Target, a translation elongation factor-like protein from Chloroflexota: MSEVEIGKVTDFFAKPVVAGIQLSSALRIGDKIHVKGNSTDMELTVKSMQIERVSVTEGKPGDIVGVEVPDRVRRGDKVYRITEGP

Starting antibody Fv, numbered sequentially along each chain: VH: EVQLVESGGGLVQPGGSLRLSCAASGFSISGYEIHWVRQAPGKGLEWVASIFGSGKNAYYADSVKGRFTISADTSKNTAYLQMNSLRAEDTAVYYCARYNVDYRYYSPEDSNYWGQGTLVTVSS VL: DIQMTQSPSSLSASVGDRVTITCRASQSIIDELAWYQQKPGKAPKLLIYSATSLQSGVPSRFSGSRSGTDFTLTISSLQPEDFATYYCQQEWDDPYTFGQGTKVEIK

All structures and effects on binding described here were computed, and none has been tested experimentally.

## Design 1: VH Y103V and VL Y96D

Against the target, the VH Y103V, VL Y96D form was predicted to perform far worse than the starting antibody, which remained the template. VH Y103, in CDR-H3, had packed against target D11, R74 and R75 and hydrogen-bonded to R72. VL Y96, in CDR-L3, had hydrogen-bonded to target R74. Tyrosine offers arginines both a broad ring and a hydroxyl, so either loss could have mattered, but the variant could not be placed reliably on the target.

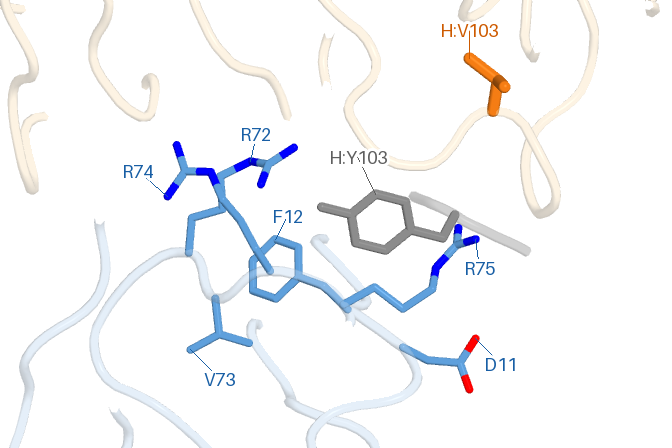
VH Y103V is overlaid on the earlier pose near target D11, R72, R74 and R75, with the old side chain gray, the new one orange and target residues blue. Throughout, dashed lines are the polar contacts of just the one model drawn; a bond that most other predictions lack is treated as absent in the text.

## Design 2: VH V101N and Y103E

The VH V101N, Y103E variant was expected to associate far less readily than the template. In CDR-H3, VH V101 had rested against target F12 and R72. No dependable model of the new complex emerged. Two polar replacements probably removed useful nonpolar surface, and a negative charge near the target's arginines was apparently no compensation.

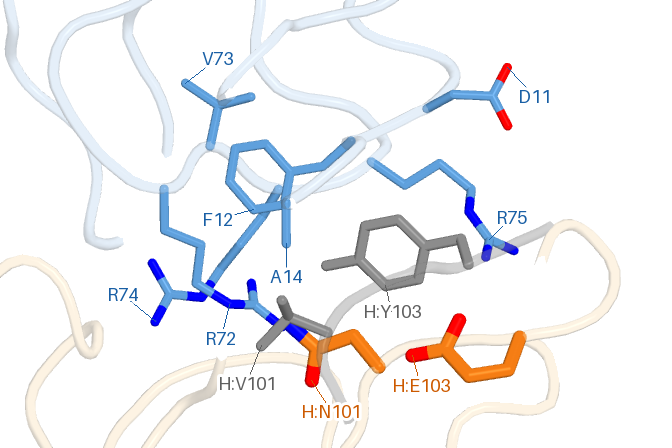
VH V101N and Y103E are overlaid on the earlier pose near target D11, F12, R72 and R75.

## Design 3: VH Y32A and VL Y96V

For VH Y32A with VL Y96V, the predicted verdict was much poorer binding. VH Y32, in CDR-H1, had only grazed target K15, while valine at VL 96 lacked the hydroxyl needed for the hydrogen bond to target R74. The new geometry was uncertain. Both designs lacking VL Y96 fared badly, although each carried a second mutation.

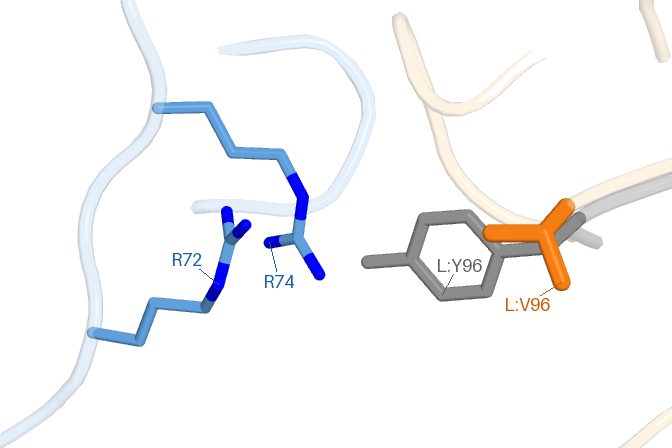
VL Y96V is overlaid on the earlier pose beside target R72 and R74.

## Design 4: VH K56H

The VH K56H form was predicted to perform far worse than the template. This CDR-H2 lysine had hydrogen-bonded to target D71 through its backbone, which histidine could also do, so that contact did not explain the loss. Charge or loop shape may have mattered, but there was no trustworthy bound structure to check.

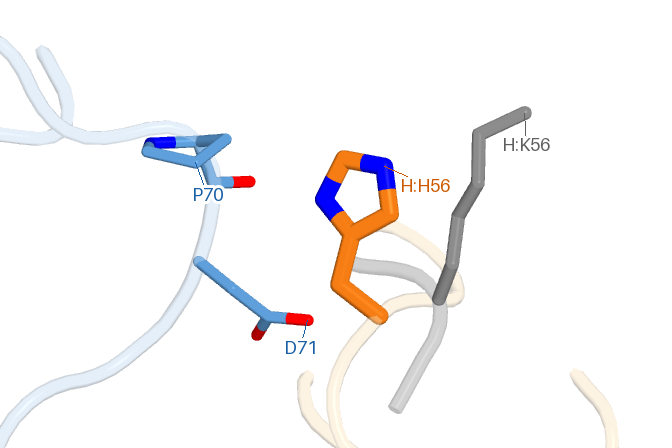
VH K56H is overlaid on the earlier pose beside target P70 and D71.

## Design 5: VL W92Q

The VL W92Q variant was modeled to associate more readily than the template, and replaced it. The CDR-L3 tryptophan had lain against target R75, whereas glutamine only brushed R74 and R75. Meanwhile, VL E32 gained packing against target R75. Removing the bulky ring may have let that arginine settle against its acidic partner.

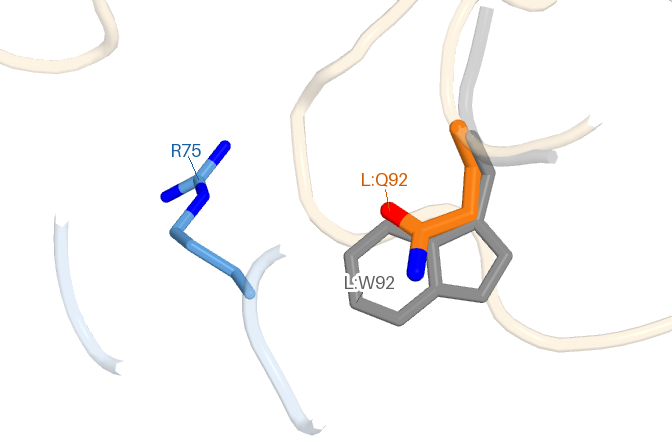
VL W92Q is shown beside target R75.

## Design 6: VL I30L and Q92R

With VL I30L and Q92R, predicted binding improved, and both mutations were carried forward. In CDR-L1, leucine made less contact with target R75 than isoleucine had. VL R92 formed a hydrogen bond to the backbone of target R75. A long hydrogen-bond donor can reach a backbone carbonyl even within a basic patch, which plausibly helped, though the leucine's share was not isolated.

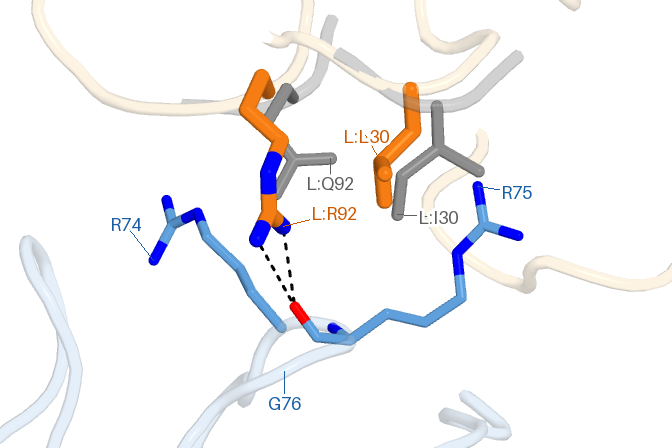
VL I30L and Q92R are shown with target R74, R75 and G76.

## Design 7: VH I34M and Y105R

The VH I34M, Y105R form was predicted to outperform the template and took its place. Neither residue at VH 34, in CDR-H1, touched the target consistently, and nor had VH Y105 in CDR-H3. The new arginine sat near target K15, normally an unfavorable pairing of like charges. VH D102 gained packing against target A14, but the contacts did not clearly explain the improvement.

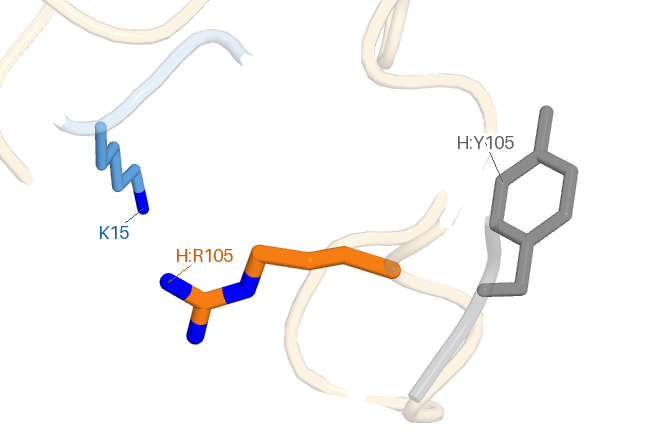
VH Y105R is shown near target K15.

## Design 8: VL R92W

The VL R92W variant was expected to associate less readily than the template and was dropped. Tryptophan restored packing against target R75, but two hydrogen bonds disappeared: one from the VL 92 backbone to target R74, and one to the backbone of target R75. This single mutation suggested that polar links were worth more here than aromatic surface.

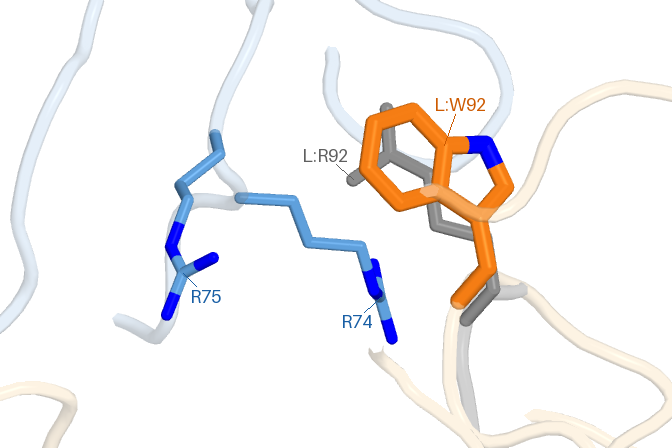
VL R92W is shown with target R74 and R75.

## Design 9: VH G31M

With VH G31M, predicted binding held about steady, and the template was kept. The CDR-H1 glycine had lightly touched target A14 and K15. Methionine packed against that lysine, and VH F52 gained contact with target D71. The extra packing brought no evident net benefit.

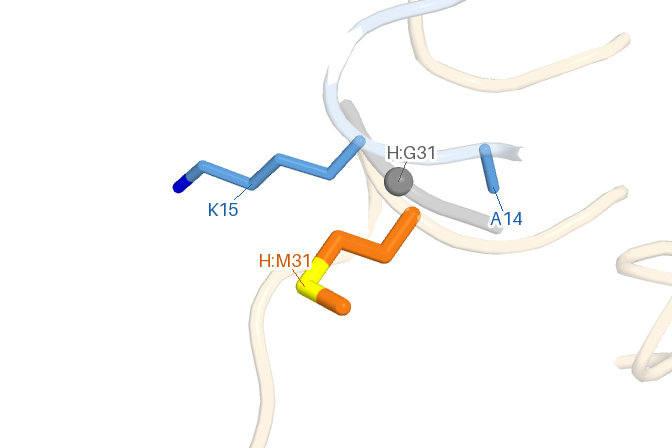
VH G31M is shown beside target A14 and K15.

## Design 10: VH F52W and R105Y

The VH F52W, R105Y form was predicted to perform worse than the template. VH F52, in CDR-H2, had nestled among target F12, A14, V17 and R72. Tryptophan kept the first two contacts but traded the others for D71, perhaps because its larger ring fitted less well. The restored VH Y105 packed against target F13 and removed the like-charge pairing, yet it also undid part of design 7, so either mutation could have been responsible.

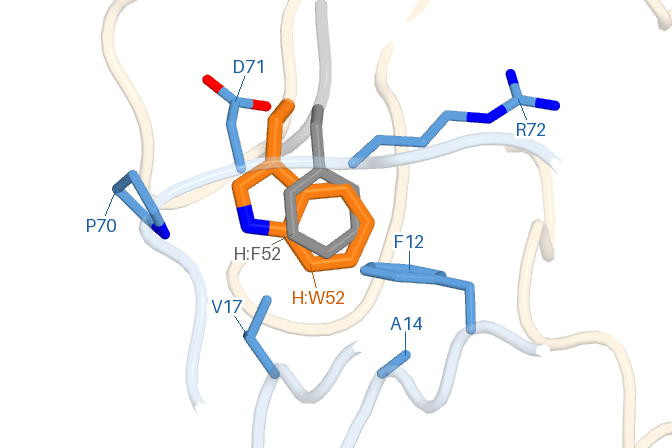
VH F52W is shown among target F12, A14, V17, D71 and R72.

## Design 11: VH F52D and N57R

The VH F52D, N57R variant was modeled to associate far less readily than the template. Aspartate gave up the phenylalanine's packing and put a negative charge near target D71. VH R57 formed a salt bridge with target D71 and a hydrogen bond to the S39 backbone, but the earlier hydrogen bonds from VH K56 and N57 to target D71 were lost. VL D94 also gained a salt bridge to target R74. The new charge pairs apparently could not offset the disruption of CDR-H2.

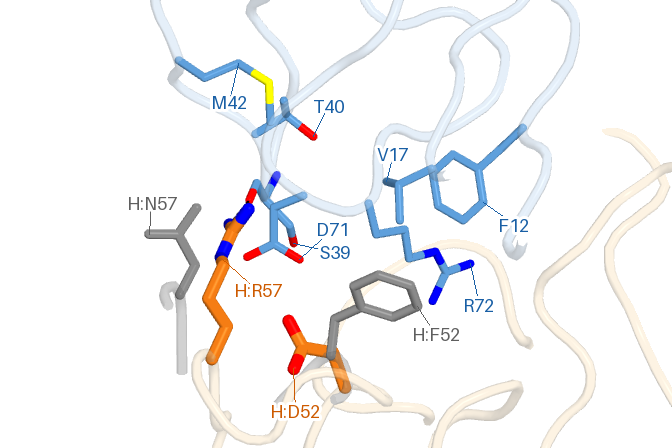
VH F52D and N57R are shown with target F12, V17, S39, D71 and R72.

## Design 12: VH E33V

For VH E33V, the computed verdict was much weaker binding. The CDR-H1 glutamate had packed against target R72 and formed a salt bridge with it, whereas valine merely skimmed A14. Hydrogen bonds from VL D94 to target S39 and from VL Y96 to target R74 also vanished, although VL D94 gained a salt bridge to R74. The glutamate thus seemed to help position the wider interface.

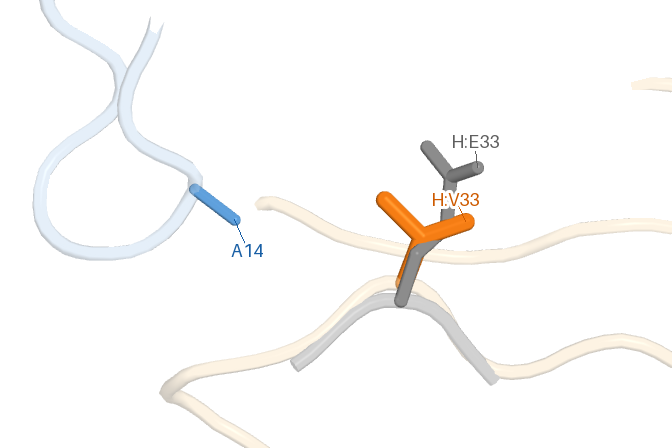
VH E33V is shown near target A14, with the old binder overlaid on the new pose.

## Design 13: VH G31R and G55P

The VH G31R, G55P form was predicted to perform far worse than the template. Arginine packed against target K15, while proline lost the glycine's faint contact with target P70 and D71. VH K56 and N57 lost their hydrogen bonds to target D71, though VH S54 gained one. Proline may have distorted CDR-H2, but a cost from placing arginine beside a lysine could not be excluded.

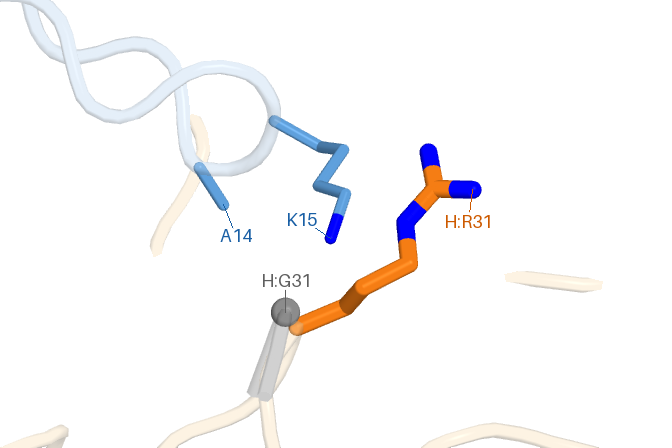
VH G31R is shown beside target A14 and K15.

## Design 14: VL R92V

The VL R92V variant was expected to associate less readily than the template. Valine scarcely reached target R74, and the hydrogen bonds to R74 and R75 were both lost. Like tryptophan, this smaller nonpolar side chain seemed a poor substitute for a long polar one.

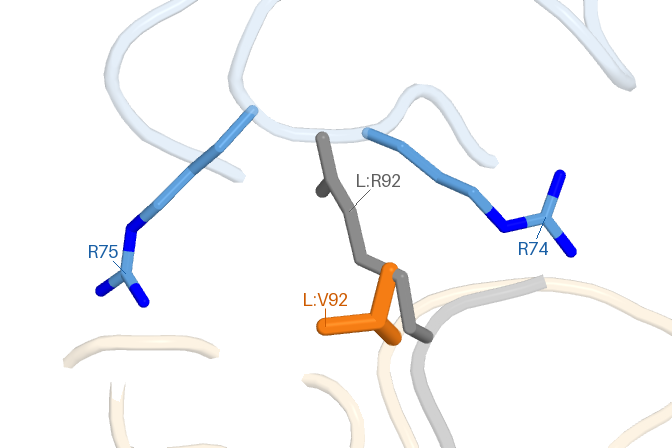
VL R92V is shown with target R74 and R75.

## Design 15: VH G31Y and D102A

With VH G31Y and D102A, predicted binding stayed about level, and neither mutation was kept. Tyrosine added packing against target A14 and K15. Alanine only grazed target F12, giving up the aspartate's contacts with F13 and A14, including a hydrogen bond to the A14 backbone. Either both mutations mattered little or their effects canceled.

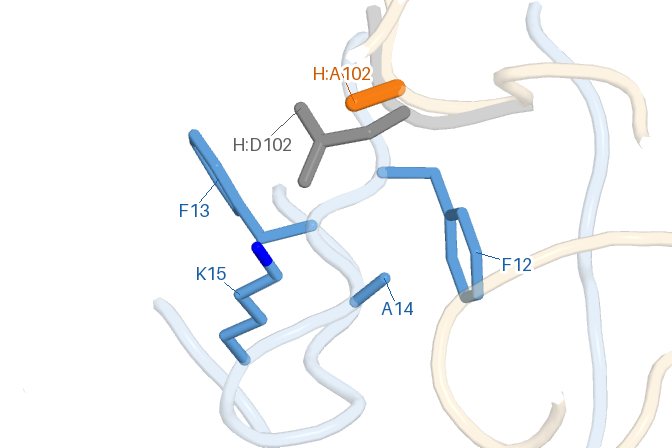
VH D102A is shown with target F12, F13, A14 and K15.

## The final design

Design 7 was the best overall, with far better predicted binding than the starting antibody. It carried VH I34M and Y105R together with VL I30L and W92R.

Final sequence: VH: EVQLVESGGGLVQPGGSLRLSCAASGFSISGYEMHWVRQAPGKGLEWVASIFGSGKNAYYADSVKGRFTISADTSKNTAYLQMNSLRAEDTAVYYCARYNVDYRRYSPEDSNYWGQGTLVTVSS VL: DIQMTQSPSSLSASVGDRVTITCRASQSILDELAWYQQKPGKAPKLLIYSATSLQSGVPSRFSGSRSGTDFTLTISSLQPEDFATYYCQQERDDPYTFGQGTKVEIK

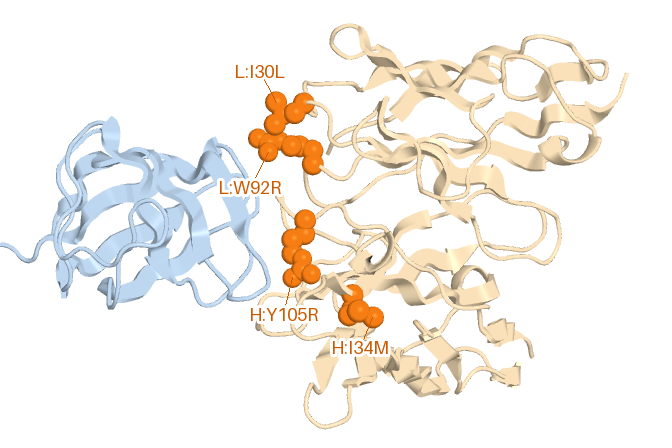
The final complex is shown with the target pale blue, the binder pale orange and the side chains that differ from the start as orange spheres.

The predictions favored a binder that met the target's arginines with acidic and aromatic side chains. The clearest case was VH E33, paired with target R72. Paired mutations also supported keeping tyrosines at VH 103 and VL 96, along with nonpolar VH F52 and V101 against target F12 and R72. In CDR-H2, the models favored VH G55, K56 and N57, with the last two hydrogen-bonded to target D71. At VL 92, they preferred an arginine that reached the backbone of target R75. VH M34 and R105 were favored together, for reasons that remained unclear.

The predictions argued against losing the acid at VH 33, placing histidine at VH 56 or using nonpolar residues at VL 92. Less directly, they disfavored tryptophan or aspartate at VH 52 and proline at VH 55. Added bulk at VH 31 made more contact, but no design carrying it improved predicted binding.